# Mutations in a minibinder designed against RecX

The target was regulatory protein RecX from Caldicoprobacter.

Target sequence (possibly one domain of the protein): MGPAFCPDEERKADEAYQRALRYLGFRSRTQKEVEEYLRRKGFEAEAIEKAIEKLKGYGFIDDKDFASNWVNSRMRNNPKSRAAMALELRQKGVDAEIIDEVMELVPREQEEAVANRLAQKYYERYREVDERERMYKTAQALARRGFDWELIERIIRRLM

Starting binder sequence: MNWTDLTEDERDEVALEKGLEPLSREDQRRLTELEQRVDEDDDGGDLSPDDEAFIREAKRRYDQ

All structures and binding outcomes here were computed, not measured experimentally.

(1) Our model estimated that D5L+E13R+D43N diminished binding relative to the starting design, which remained the incumbent. The mutations removed acidic side chains from two binder loops and reversed a charge in helix 1. Neither protein could be placed reliably on the target, so contacts offered no explanation, although the lost negative charge may have mattered.

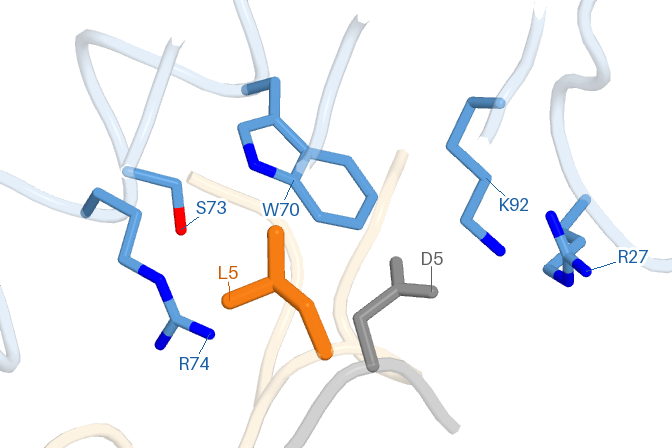
Binder mutation D5L, with the old side chain in gray, the new one in orange, and target R27, W70, S73, R74 and K92 in blue. The close-ups each come from a single predicted structure, whose polar contacts are dashed; only those that persist from model to model count as bonds in the text.

(2) Between the incumbent and the L34V design, neither was predicted to be the better binder. The smaller, branched valine in helix 2 made no consistent contact with the target, which may explain why it mattered little. Leucine was retained.

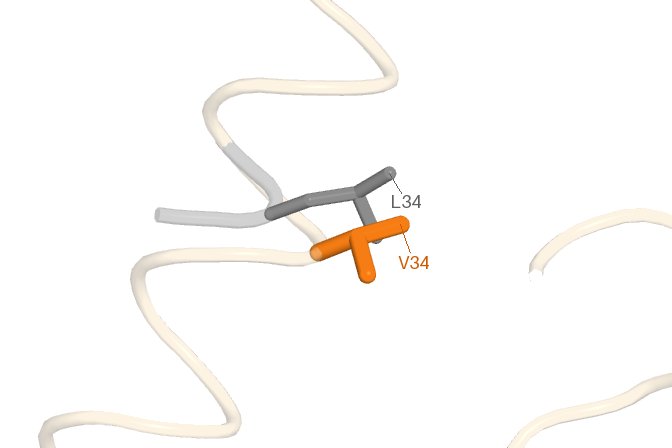
Binder mutation L34V, with no target residue near enough to be drawn.

(3) The predicted consequence of D39M was essentially unchanged binding. Methionine replaced an acid in helix 2 and lay against target Y23, a reasonable partner for a flexible nonpolar side chain. The incumbent's uncertain placement prevented a comparison with aspartate's contacts, and the mutation was not kept.

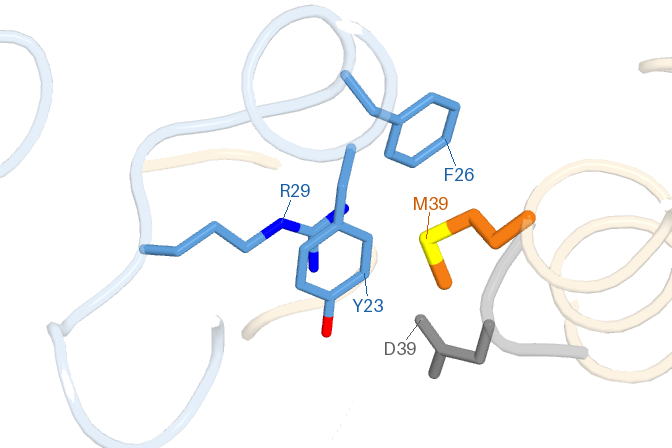
Binder mutation D39M with target Y23, F26 and R29.

(4) The main finding for N2K+D5E+E13Y was that it weakened the modelled interaction. The binder's N-terminal loop gained a positive charge and a longer acid, while helix 1 exchanged an acid for an aromatic ring. With no dependable pose before or after, the cause was unresolved, and the incumbent stood.

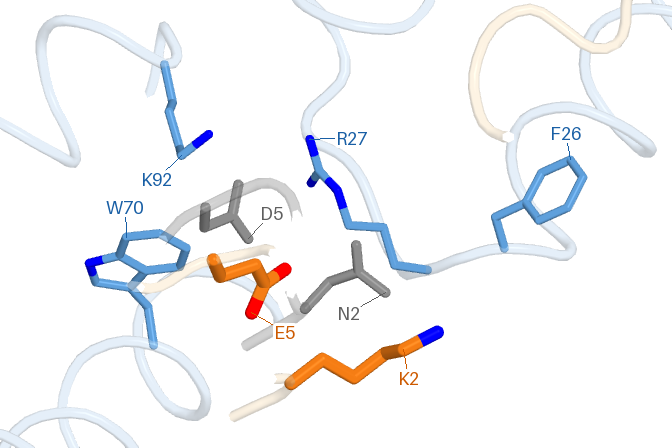
Binder mutations D5E and N2K with target F26, R27, W70 and K92.

(5) Under E10N, predicted affinity went down, and the mutation was discarded. A shorter, neutral amide replaced a carboxylate in helix 1. Neither complex was defined well enough to assign contacts, but this isolated change suggested that an acid was useful at binder position 10.

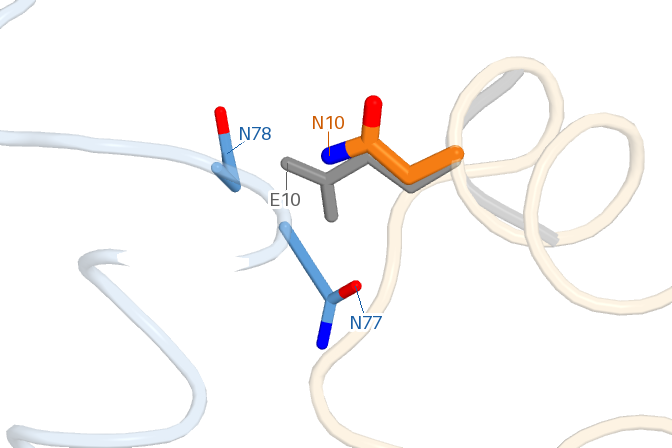
Binder mutation E10N with target N77 and N78, the old binder superposed on the new pose.

(6) Our model estimated that Q64I boosted binding. Whereas the glutamine-bearing binder had no well-defined placement, isoleucine at the C-terminus rested against target N77. Its nonpolar side chain may have helped this end of the binder settle on the surface. This design became the incumbent.

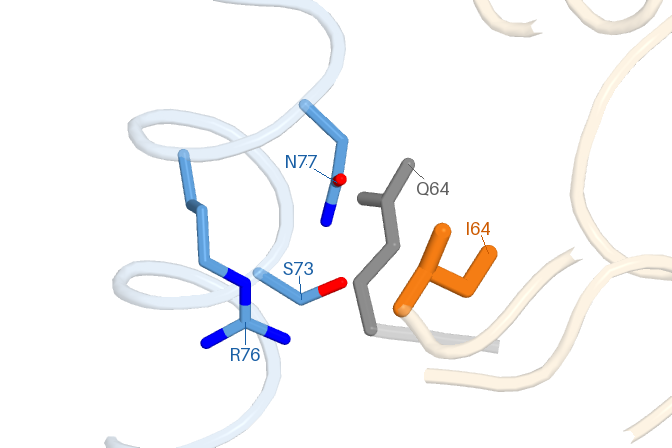
Binder mutation Q64I with target S73, R76 and N77.

(7) Between the incumbent and the N2H+E17D design, the better predicted binder was the new design, and both mutations were carried forward. In the N-terminal loop, asparagine had touched target R27, while histidine also reached target F26, plausibly helped by its flat ring. In helix 1, the shorter acid kept the salt bridge to target K121 and added one to R125.

Elsewhere, binder D5 met target R27, and binder E13 switched its salt bridge from target R145 to K121. Binder D39 traded a salt bridge with target R27 for a backbone hydrogen bond to target Y37, and binder V38 left target F26. Neither mutation could be credited alone.

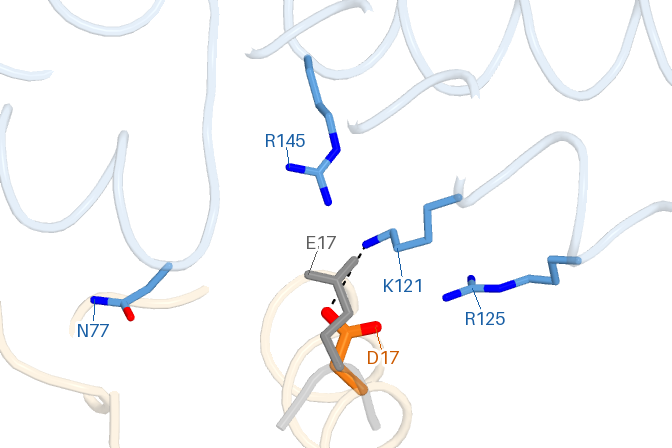
Binder mutation E17D with target N77, K121, R125 and R145.

(8) The predicted consequence of D17E+E35Y+E40I was greatly weakened binding, and the set was rejected. Binder position 17 kept its salt bridge to target K121 but lost R125. In helix 2, Y35 reached target F26, where glutamate had made no lasting contact. Binder I40 lay against target Y23 and Y37, giving up glutamate's salt bridge to R40 and backbone hydrogen bond to K41.

Binder E13 regained target R145, but binder D39 and I64 lost their contacts with target Y37 and N77, respectively. The added packing apparently did not repay these losses, although no mutation was isolated as the cause.

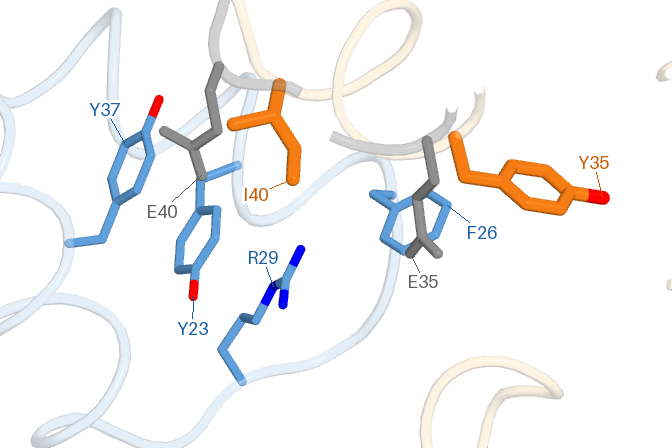
Binder mutations E40I and E35Y with target Y23, F26, R29 and Y37, the old binder superposed on the new pose.

(9) The main finding for L47F was that it strengthened the modelled interaction, making this design the incumbent. The loop leucine had no persistent target contact, whereas phenylalanine packed against target F26. Binder W3 also met that ring, and binder H2 hydrogen-bonded to the same residue's backbone, suggesting that an aromatic cluster around target F26 was favorable. Binder E13 gained a hydrogen bond to target Y122, while binder D5, E10 and D39 lost contacts with target R27, N78 and R29, respectively.

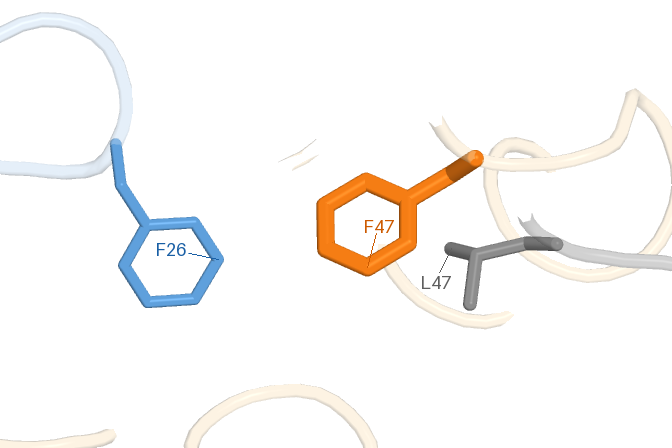
Binder mutation L47F with target F26.

(10) Under H2R+E10G+D39R, predicted affinity fell sharply, and the incumbent was retained. Binder H2 had engaged target F26 and R27, E10 had formed salt bridges with target R74 and K80, and D39 had made hydrogen bonds to target Y23 and K41. The new design had no reliable pose. Removing acids and adding arginines opposite a basic surface was probably unfavorable, and glycine may also have loosened helix 1.

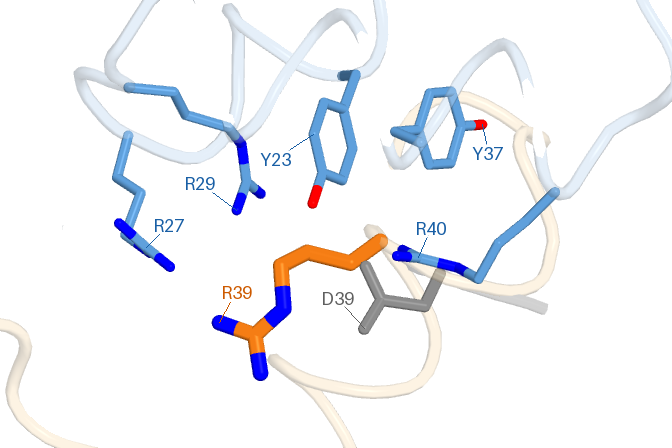
Binder mutation D39R with target Y23, R27, R29, Y37 and R40, the variant superposed on the earlier design's pose.

(11) Our model estimated that W3E+L6P+I64V severely diminished binding, so none was kept. In the incumbent's terminal loops, W3 had lain against target F26, L6 had only grazed target R74 and N78, and I64 had contacted target S73 and N77. The variant could not be placed with confidence. Loss of the aromatic ring, a backbone constrained by proline and a smaller terminal side chain were all possible causes.

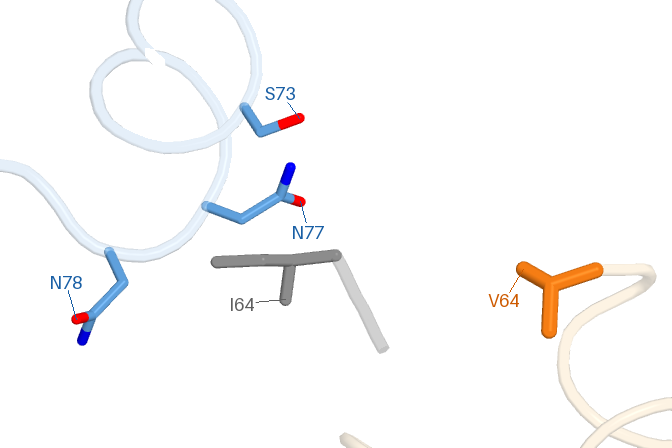
Binder mutation I64V with target S73, N77 and N78, the variant superposed on the earlier design's pose.

(12) Between the incumbent and the L6Q+D17W+D39W design, the better predicted binder was by far the incumbent, which stayed. Binder L6 had been peripheral, but D17 had paired with target K121, and D39 had hydrogen-bonded to target Y23 and K41. Bulky tryptophans probably suited these polar sites poorly, although the variant's uncertain placement left this unconfirmed.

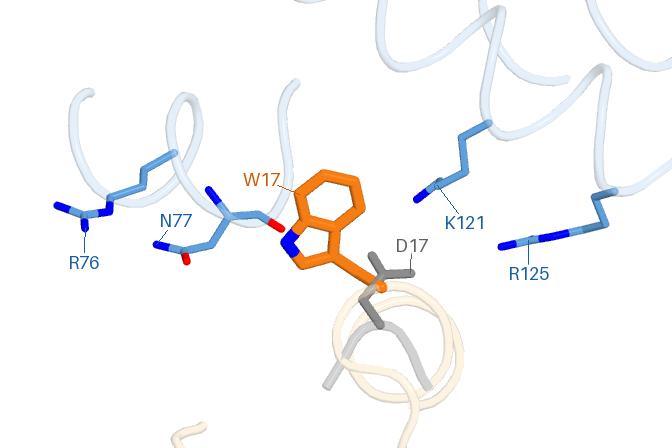
Binder mutation D17W with target R76, N77, K121 and R125, the variant superposed on the earlier design's pose.

(13) The predicted consequence of M1F was weakened binding, and methionine was retained. Both N-terminal residues packed against target W70, S73 and R74, but phenylalanine lost the backbone hydrogen bond to S73. Flexible methionine may have fitted this patch while positioning the backbone in a way the rigid ring could not.

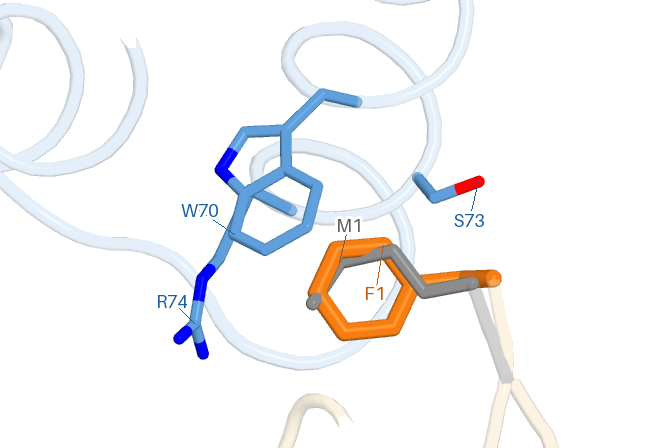
Binder mutation M1F with target W70, S73 and R74.

(14) The main finding for E10D+D17E was that it left the modelled interaction about the same. In helix 1, D10 preserved the salt bridges to target R74 and K80 and remained near the like-charged target E88. Binder E17 kept the salt bridge to target K121 and added packing against it. Charge appeared to matter more than length here, though opposing effects could have cancelled. The incumbent was unchanged.

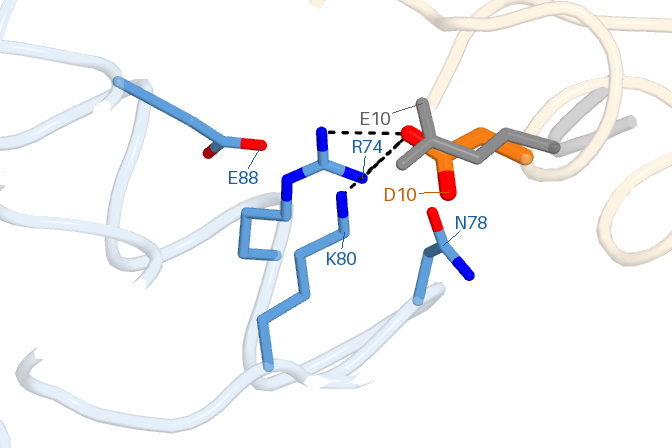
Binder mutation E10D with target R74, N78, K80 and E88.

(15) Under T4S+E35A+D51E, predicted affinity went up, and all three mutations were carried forward. In the N-terminal loop, serine gave up threonine's packing against target F26 but kept the hydrogen bond to target R27 and added a backbone one. In helix 2, alanine settled against target F26, where glutamate had only brushed F26 and R27. A methyl group plausibly suited that ring better than a carboxylate. Position 51 in helix 3 had no stable target contact with either acid.

Binder D5 regained target R27, and binder D39 and D42 formed salt bridges with target R29 and K41, respectively. Binder D39 lost its backbone hydrogen bond to target K41, and binder I64 its packing against target S73. The individual contributions were not separable.

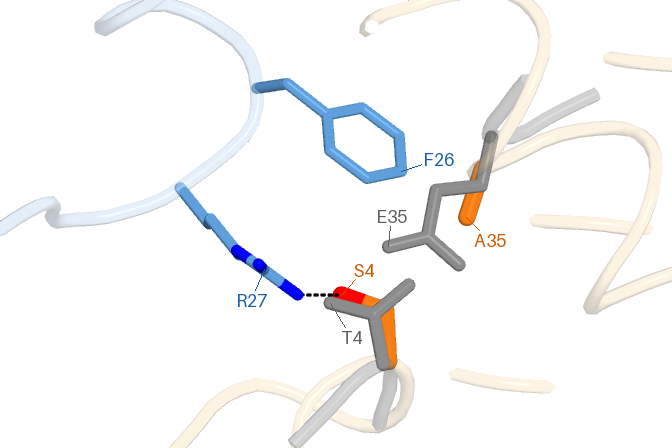
Binder mutations T4S and E35A with target F26 and R27.

(16) Our model estimated that D42E+I64A diminished binding, and the pair was dropped. Binder loop residue D42 had packed against target R19 and formed salt bridges with R19 and K41, whereas the longer glutamate kept only the R19 bridge. Binder A64 still touched target N77, but offered less nonpolar surface than isoleucine. Either change could have been responsible.

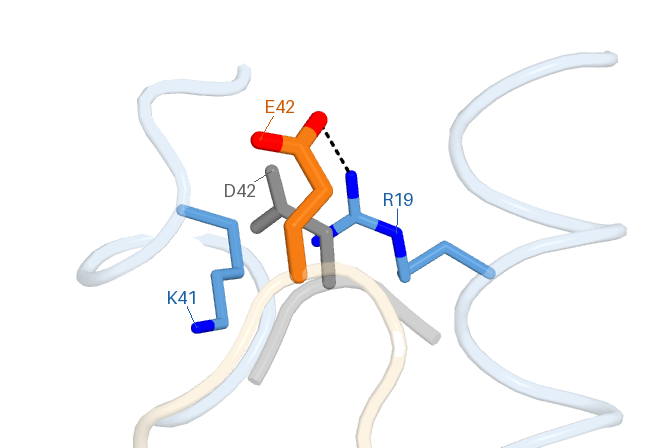
Binder mutation D42E with target R19 and K41.

(17) Between the incumbent and the E13K design, the incumbent was predicted to bind far better and was retained. Glutamate in helix 1 had formed salt bridges with target K121 and R125, and with lysine no dependable pose emerged. The charge reversal most likely turned attraction into repulsion.

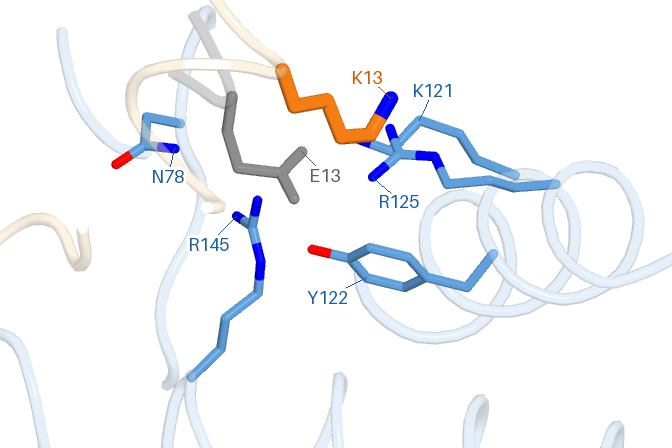
Binder mutation E13K with target N78, K121, Y122, R125 and R145, the variant superposed on the earlier design's pose.

(18) The predicted consequence of E10R was much weaker binding, so glutamate stayed. Its salt bridges from helix 1 to target R74 and K80 gave way to an arginine close to the like-charged K80. The disturbance seemed to spread: binder E13 exchanged its bridges to target K121 and R125 for a hydrogen bond to N78, and binder M1 lost packing against target S73. Binder D5 also approached the acidic target E33, while binder S4 gained contact with target F26.

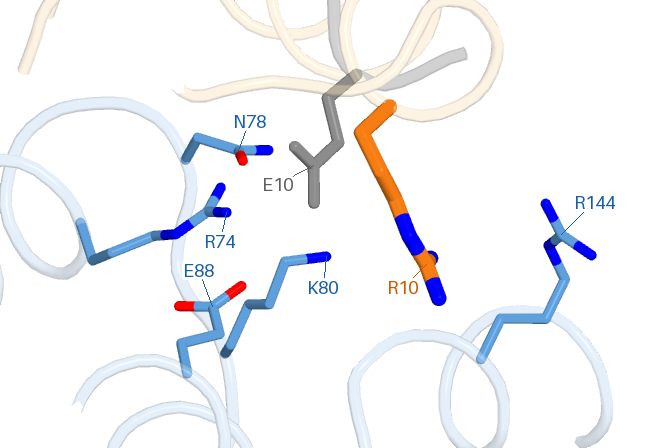
Binder mutation E10R with target R74, N78, K80, E88 and R144.

(19) Under M1V+H2Q+D17S, predicted affinity dropped steeply, and the incumbent stood. The mutations replaced the methionine lying against target W70, S73 and R74, the histidine engaging target F26 and R27, and the acid paired with target K121. Disturbing the N-terminal loop and helix 1 together probably removed too much support, but the variant's placement was too uncertain to assign new contacts.

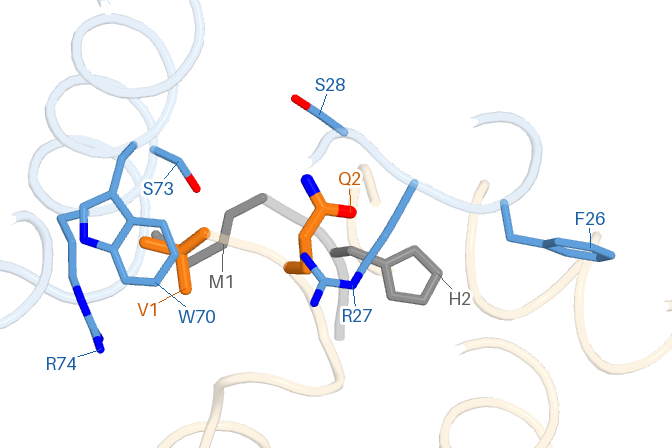
Binder mutations M1V and H2Q with target F26, R27, S28, W70, S73 and R74.

The best design overall was design 15, which carried N2H+T4S+E17D+E35A+L47F+D51E+Q64I. It was predicted to bind far better than the starting design, and its interface was modelled with confidence.

Final binder sequence: MHWSDLTEDERDEVALDKGLEPLSREDQRRLTELAQRVDEDDDGGDFSPDEEAFIREAKRRYDI

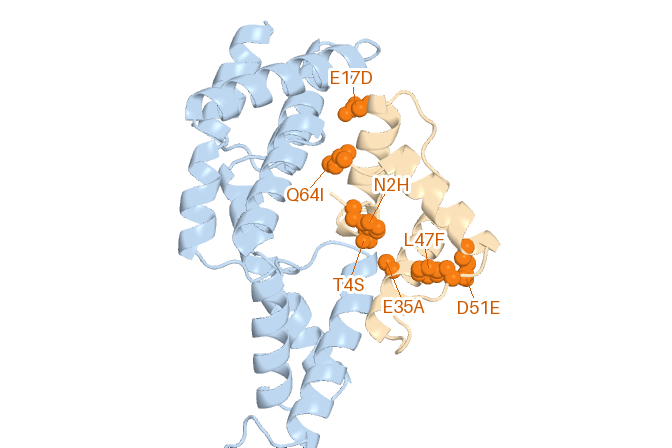
The whole final complex, with the target in pale blue, the binder in pale orange and side chains that differ from the start as orange spheres.

Overall, the predictions favored a binder that met the target's basic patches with acids. In helix 1, E10 paired with target R74 and K80, E13 with target K121 and R125, and D17 with target K121. Single mutations supported the acids at positions 10 and 13 most directly, and exchanging acid lengths at 10 and 17 together was tolerated. Binder D42 engaged target R19 and K41, and binder D39 engaged target Y23 and R29, although methionine at 39 had been neutral in the starting design.

The predictions also favored aromatic and nonpolar side chains around target F26, supplied by binder H2, W3, A35, V38 and F47, with the gain isolated only for F47. Beside them, binder S4 hydrogen-bonded to target R27, and binder D5 formed salt bridges with target R27 and K92. At the termini, the preferred residues were a flexible methionine at position 1, against target W70, S73 and R74, and isoleucine at 64, against target N77.

The clearest predicted liability was positive charge at binder position 10 or 13, followed by asparagine at 10 and phenylalanine at 1. On the less direct evidence of combined mutations, the predictions also argued against replacing the acids at 17, 39 or 40 with bulky residues, removing the rings at 2 or 3, lengthening the acid at 42, or shrinking the side chain at 64.